Researcher: The target is a DUF2240 family protein from the Asgard group: MNGRDILLILVHLFRKRGEEVKIHKAVEYLSFTCRYGTPSNIRKLLSVALEKDMISRMEDSISAKFEYGVQRLSPNQTAILRNQVVITSTNNEMH

The starting binder is a nanobody, numbered sequentially along its chain: EVQLVESGGGLVQAGGSLRLSCVASGIDVSTARLAWYRQPPGNERDWVATIAPRETYYADSVKGRFTVSRDNAKNTLYLQMNSLEPEDTATYYCWDKAYQIWGQGTLVTVSS

The predicted pose of the binder on its target:
């Protein structure tokens, strides 16, 4: 999974769930509502995003370190990512 | 000192209106990215609305009923709540992204 795909998923998250999102709510939303992948793979995606300085973490919450309000987010872009989130670069799951 | 102070909460009947205020200190409201959250009794905090210099976003549950705005001269963020429903009962918080701080909250109770 490339950095552009991670960025699109994060844009979707923060535009729909707000500026500060609890980690378990982010995982629930991205895995069960958006169906991007399993909760385990979503937790790994969030760990990769933190490592790449795309998000910041405070306690049990995350927020974006990039501007997401002006990005276009089309249904076609999110539809092609359904069930595509598989993270093999780390076993670290954000909890 | 950086601080956010909410006010304007109270008891209102369903269908009524209420305006909440969030007075900022040490943060310039005209350039800030600020948000309203709410915590219903016994539940986790949920996002309500976000305002930034060029954009405003609302949770689906409040679109068309709530309006976020600011008064730069008073360094104050507002939440205008119309057509209130009992499910809008919550403690309302404002939040600043840059400092990642919360206000103390203001309680809104909507009776049927």
């Amino acid at each position: 999974m490339n950095g552009r795909d991670i960025l699109l998923i994060l844009v979707h998250l923060f535009r729909k769930r707000g500026e500060e999102v609890k980690i378990h709510k982010a995982v629930e939303y991205l895995s069960f509502t958006c169906r991007y992948g399993t909760p385990s793979n979503i937790r790994k995606l969030l760990s990769v995003a933190l490592e790449k300085d795309m998000i910041s973490r405070m306690e049990d919450s995350i927020s974006a370190k990039f501007e997401y309000g002006v990005q276009r987010l089309s249904p076609n872009q999110t539809a092609i990512l359904r069930n595509q989130v598989v993270i093999t670069s780390t076993n670290n799951e954000m909890h | 000192e950086v601080q956010l102070v909410e006010s304007g909460g109270g008891l209102v009947q369903a269908g009524g209106s209420l305006r909440l205020s969030c007075v900022a200190s040490g943060i310039d409201v005209s350039t800030a990215r600020l948000a309203w959250y709410r915590q219903p009794p016994g539940n986790e905090r949920d996002w309500v609305a976000t305002i930034a210099p060029r954009e405003t976003y609302y949770a689906d549950s409040v679109k068309g009923r709530f309006t976020v705005s600011r008064d730069n001269a008073k360094n104050t963020l507002y939440l205008q709540m119309n057509s209130l429903e009992p499910e809008d009962t919550a403690t309302y918080y404002c939040w600043d992204k840059a400092y990642q701080i919360w206000g103390q909250g203001t309680l809104v109770t909507v009776s049927s």

How does it sit?

Modeller: The structures, and every verdict on binding, are computed rather than measured. The binder's Arg33, Thr50, Trp95 and Lys97 surround Glu19 in a target loop, with Arg33 and Lys97 forming salt bridges. In the binder's framework, Tyr37 hydrogen-bonds to that loop's backbone, and Trp47 lies against target Lys16, Arg17 and Gly18.

Researcher: Does the binder mutation Ala35Trp improve complementarity at the interface?

Modeller: No, predicted binding worsens sharply. Ala35, in CDR1, only grazes target Glu19, and the variant has no reliable pose. There is probably no room for an indole.

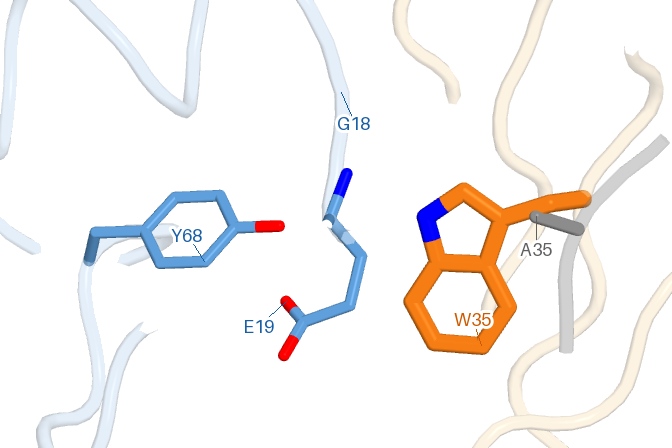
Ala35Trp near target Gly18, Glu19 and Tyr68, with the old side chain gray, the new one orange and the target blue. In every panel, a dashed line is a polar contact in that particular model; the discussion ignores those that don't recur across predictions.

Researcher: Does Lys97Arg strengthen binding?

Modeller: No, modelled binding gets far weaker. Lys97, in CDR3, pairs with target Glu19 and hydrogen-bonds to the target's Ala64 backbone. Arginine keeps the charge but gives no convincing pose, suggesting that its broader tip fits poorly.

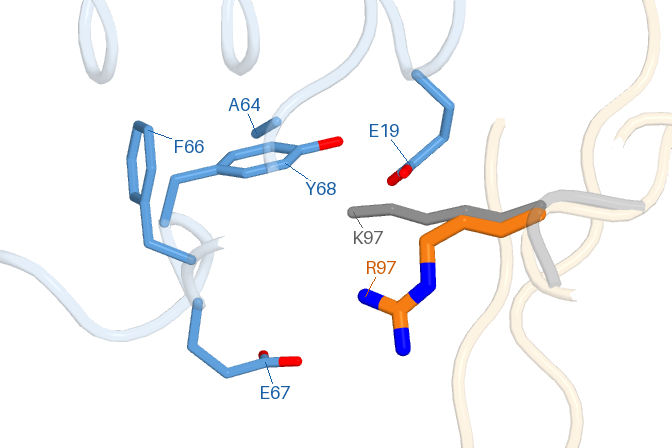
Lys97Arg overlaid on the parent's pose, near target Glu19 and Ala64.

Researcher: Is Tyr57Leu with Trp95Phe better than the parent, worse, or the same?

Modeller: About the same in the prediction, so neither is kept. In CDR2, position 57 trades target Arg15 and Gly69 for Tyr68, while CDR3 position 95 leaves target Glu19 and Glu20 for Met58. The pose shifts, losing hydrogen bonds but adding packing elsewhere, which may balance out.

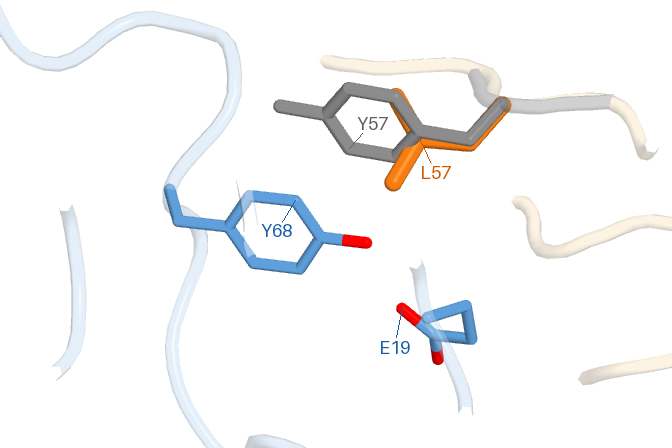
Tyr57Leu near target Glu19 and Tyr68, with the parent overlaid on the new pose.

Researcher: Does the nanobody bind better with Trp95Arg and Lys97Arg?

Modeller: No, it is predicted to be far worse. Trp95 rests on target Glu19 and Glu20, but even beside these acids, two arginines yield no dependable pose. Lys97Arg alone could account for that.

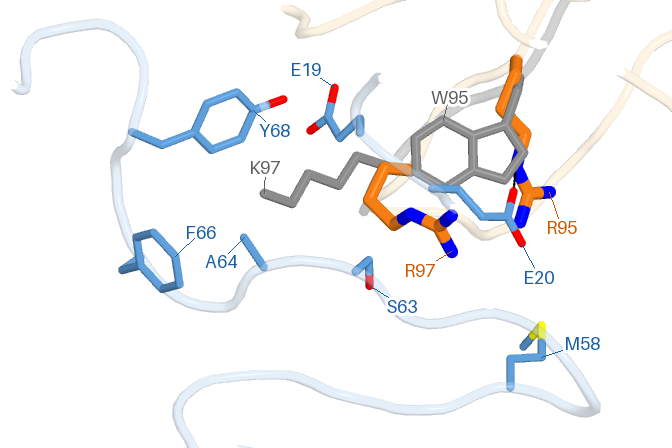
Trp95Arg and Lys97Arg near target Glu19, Glu20 and Ala64.

Researcher: What's the effect of Arg33Ser with Thr50Pro?

Modeller: Strongly negative, as modelled. Arg33, in CDR1, bridges to target Glu19 and Glu67, and Thr50, in CDR2, touches that same Glu19. The variant cannot be placed confidently; serine removes the charge, and proline may distort the backbone.

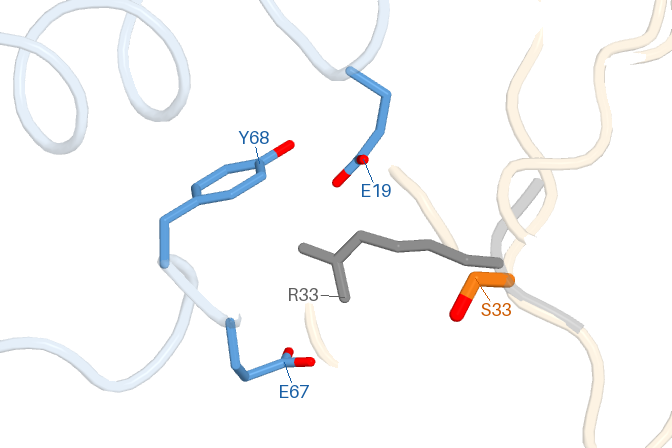
Arg33Ser near target Glu19, Glu67 and Tyr68.

Researcher: Does Ala35Ile improve the fit?

Modeller: No, computed binding worsens greatly. As with tryptophan, no reliable pose emerges, so the space beside target Glu19 seems to need a small side chain.

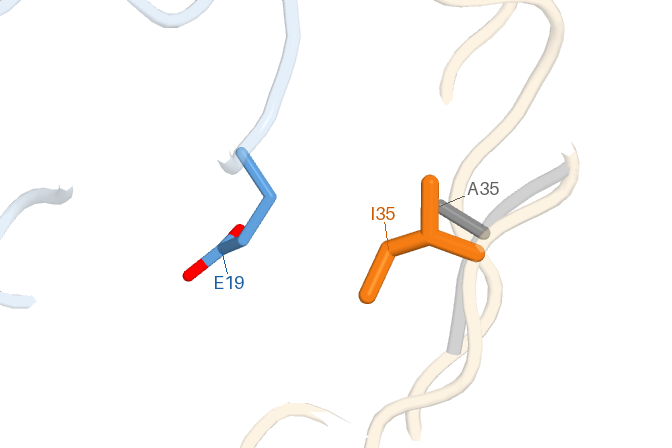
Ala35Ile beside target Glu19.

Researcher: Do Arg33Lys, Thr50Ser and Trp95Gly strengthen binding?

Modeller: No, expected binding is much weaker. All three original residues press against target Glu19, and the variant's placement is uncertain. Losing the whole indole is a plausible cause, though the mutations aren't separated.

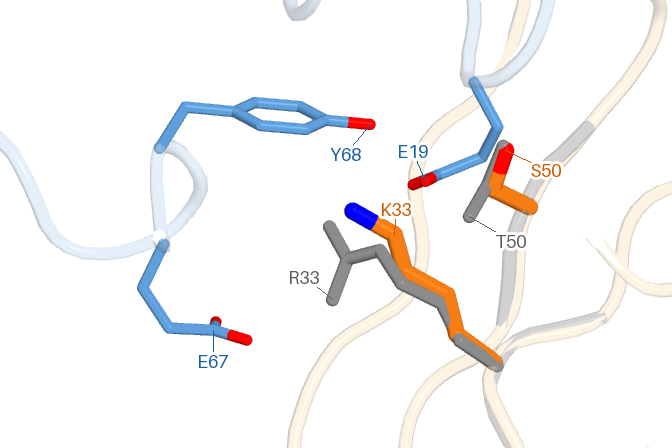
Arg33Lys and Thr50Ser overlaid on the parent's pose, near target Glu19 and Glu67.

Researcher: How does Thr50Arg with Lys97Glu compare with the parent?

Modeller: Far worse, by prediction. An acid replaces the lysine that paired with target Glu19, and no trustworthy pose remains. Repulsion is likely, and arginine may also crowd the threonine's site.

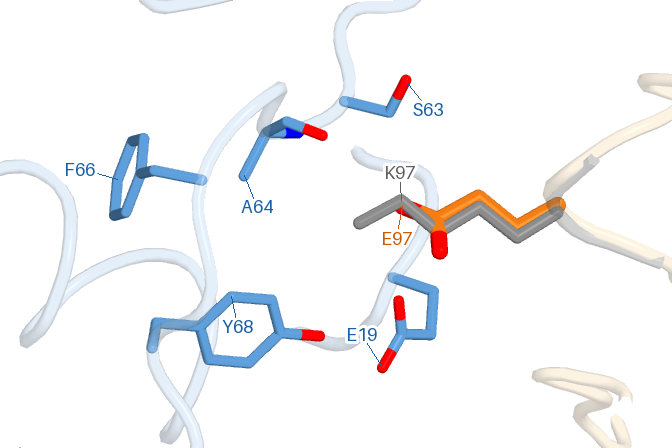
Lys97Glu overlaid on the parent's pose, near target Glu19 and Ala64.

Researcher: Is binding better with Arg33Leu, Thr50Ile and Tyr57Leu?

Modeller: No, it is modelled as far worse. The pose is unresolved, but leucine cannot replace Arg33's salt bridges, and hydrocarbons at binder positions 33 and 50 probably make poor neighbours for the target's charged Glu19.

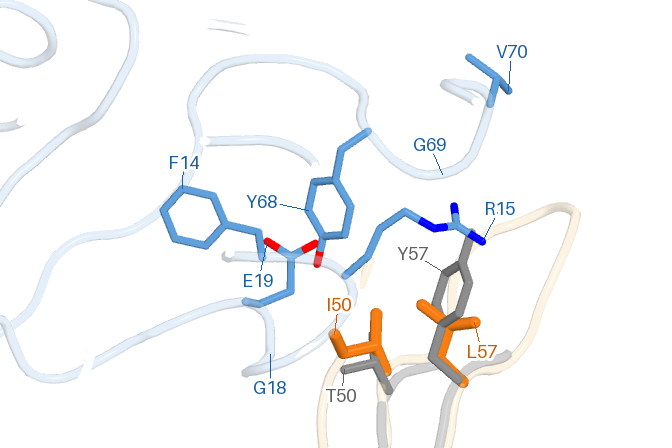
Tyr57Leu and Thr50Ile near target Arg15, Glu19, Tyr68 and Gly69.

Researcher: What's the effect of Thr31Asn, Ala52Ser and Lys97Arg?

Modeller: Negative, in the prediction. Thr31 in CDR1 and Ala52 in CDR2 have no consistent target contact to lose. The variant lacks a clear pose, probably because Lys97 is again displaced from target Glu19.

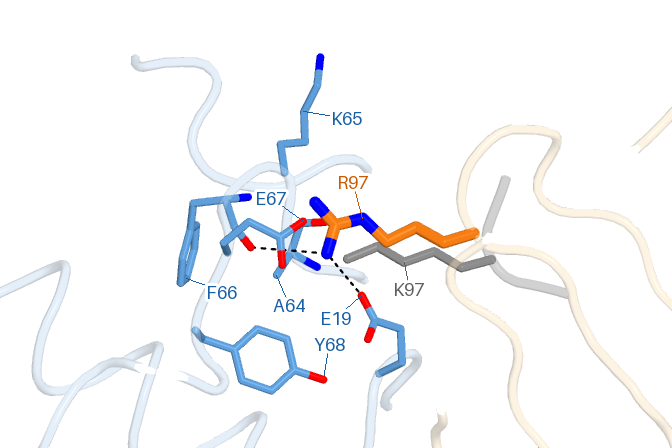
Lys97Arg near target Glu19, Ala64 and Glu67.

Researcher: Do Glu55Tyr, Trp95Met and Gln100Tyr improve complementarity?

Modeller: No, predicted binding falls steeply. In the parent, CDR2's Glu55 touches target Gly69, and CDR3's Gln100 touches target Met58. Without a credible pose the cause is unclear, though removing Trp95's broad ring from target Glu19 and Glu20 is a candidate.

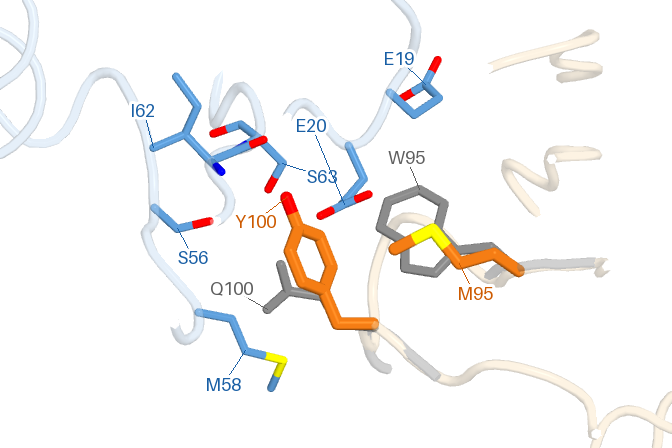
Gln100Tyr and Trp95Met overlaid on the parent's pose, near target Glu19, Glu20 and Met58.

Researcher: Do Arg33Lys, Arg54Asn and Glu55Phe strengthen binding?

Modeller: Yes, modelled binding strengthens, and this variant becomes the parent. Lys33 keeps the salt bridges to target Glu19 and Glu67. In CDR2, Asn54 brushes target Val70, where arginine made no steady contact. Phe55 lies on target Gly69 and Val70, replacing an acid that sat close to the target's Glu67. Exchanging repulsion for packing plausibly helps, although binder Tyr37 loses its packing on target Glu20 and no mutation is isolated.

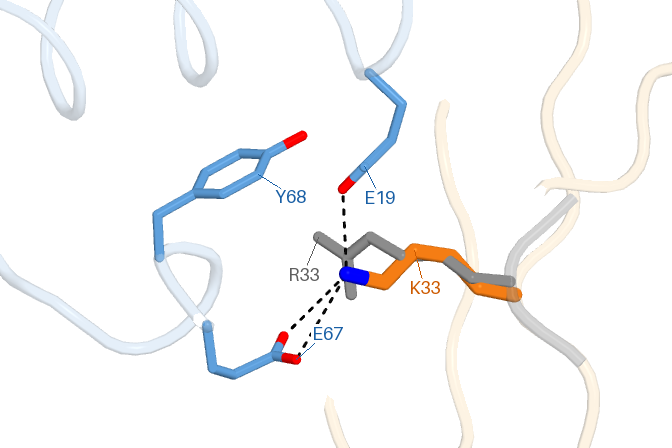
Arg33Lys near target Glu19, Glu67 and Tyr68.

Researcher: Is Tyr57Trp with Gln100Tyr better than this parent, worse, or the same?

Modeller: Better, as computed, and both are carried forward. Trp57 rests on target Tyr68 and Gly69, giving up tyrosine's contact with target Arg15 and its hydrogen bond to Tyr68. Tyr100 stays on target Met58 and adds packing and a hydrogen bond to target Glu20, against which binder Tyr37 settles again. Fuller coverage of that acid may explain the gain.

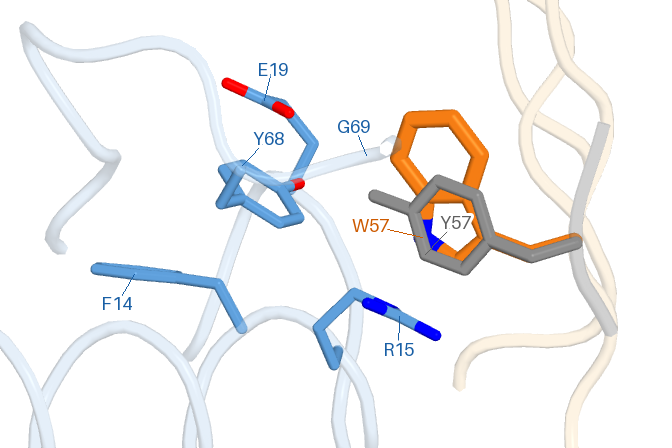
Tyr57Trp near target Arg15, Tyr68 and Gly69.

Researcher: Does it bind better with Tyr100Arg?

Modeller: No, predicted binding is worse, so tyrosine stays. Arginine still touches target Met58, but hydrogen-bonds to target Ser56 and Ser63 instead of Glu20. Those bonds apparently don't repay the loss of the ring's contacts.

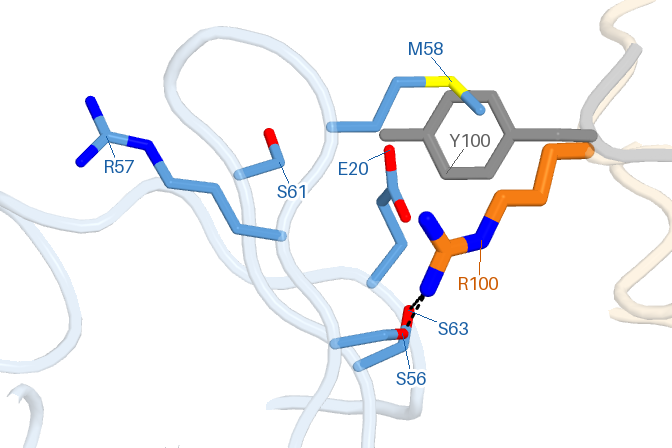
Tyr100Arg near target Glu20, Ser56, Met58 and Ser63.

Researcher: What's the predicted effect of Phe55Ile?

Modeller: Neutral. The parent keeps phenylalanine. Both side chains cover target Gly69 and Val70, suggesting that this patch wants a hydrophobic partner, aromatic or not.

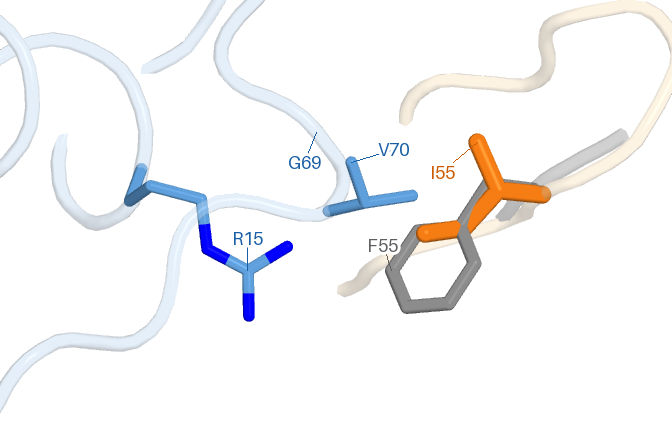
Phe55Ile near target Arg15, Gly69 and Val70.

Researcher: Do Lys33His, Lys97Phe and Tyr100Arg improve complementarity?

Modeller: No, computed binding worsens severely. Both lysines that pair with target Glu19 go, along with the tyrosine on target Glu20, and no secure pose is found. Phenylalanine and a mostly neutral histidine presumably leave the target's charge unbalanced.

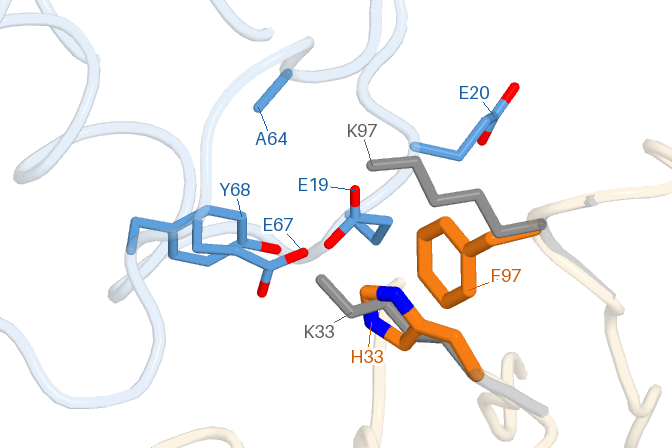
Lys33His and Lys97Phe overlaid on the parent's pose, near target Glu19, Ala64 and Glu67.

Researcher: Does Trp57Leu strengthen binding?

Modeller: Yes, predicted binding strengthens greatly, making this the parent. Leucine keeps target Tyr68 and exchanges Gly69 for Arg15. Binder Asn54 now packs against target Val70, while binder Lys33 loses its bridge to target Glu67. A compact aliphatic group may nestle better between the arginine's stem and the tyrosine ring, though the contacts don't fully explain so large a gain.

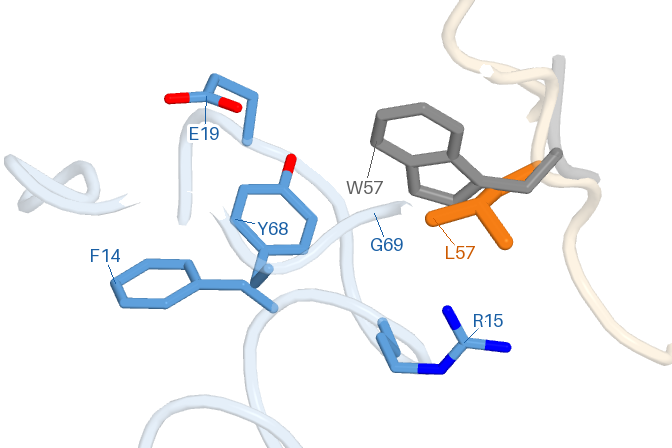
Trp57Leu near target Arg15, Tyr68 and Gly69.

Researcher: How do Asn54Ser, Phe55Glu and Leu57Ile compare with the parent?

Modeller: Far worse, as modelled. Ser54 leaves target Val70 and only skims Glu67. Glu55 touches target Gly69 and hydrogen-bonds to its backbone, but lacks phenylalanine's packing on target Glu67 and Tyr68. Ile57 keeps target Tyr68 and loses Arg15. Thinner packing and the return of an acid may both contribute.

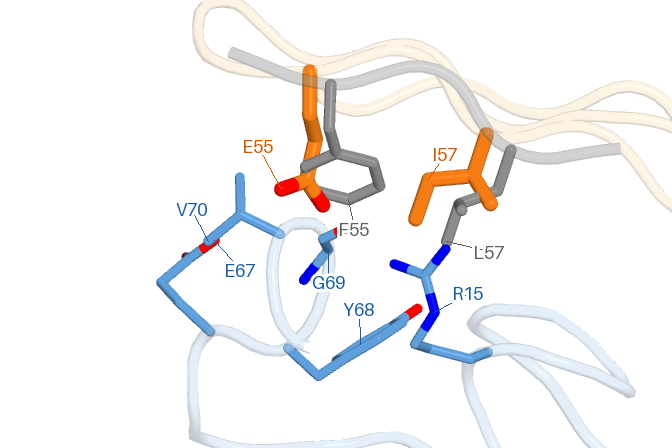
Phe55Glu and Leu57Ile near target Arg15, Glu67, Tyr68 and Gly69.

Researcher: Which design is best overall?

Modeller: The one carrying Arg33Lys, Arg54Asn, Glu55Phe, Tyr57Leu and Gln100Tyr: EVQLVESGGGLVQAGGSLRLSCVASGIDVSTAKLAWYRQPPGNERDWVATIAPNFTLYADSVKGRFTVSRDNAKNTLYLQMNSLEPEDTATYYCWDKAYYIWGQGTLVTVSS

It is predicted to bind far better than the start, and its interface is modelled with confidence.

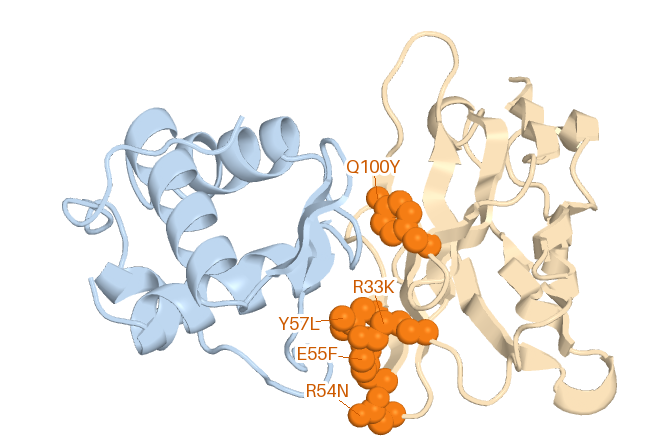
The final complex, with the target pale blue, the binder pale orange and side chains that differ from the start as orange spheres.

Researcher: What does this target want from a binder?

Modeller: The predictions favor a snug, positively charged site around target Glu19, built from the binder's Lys97, lysine or arginine at 33, a small Ala35 and Trp95. Phenylalanine at 95 is tolerated in one paired variant with a shifted pose. Binder Thr50 seems worth keeping, though it is never changed alone, and framework Tyr37 and Trp47 support the same stretch of target.

Around that core, they favor tyrosine at binder position 100 for target Glu20 and Met58, phenylalanine or isoleucine at 55 over target Gly69, and leucine at 57 against target Arg15 and Tyr68. They disfavor bulk at binder position 35, arginine at 100 and replacing Lys97, even with arginine. Less certainly, since those mutations come in groups, they also disfavor an uncharged residue at 33 and an acid at 55.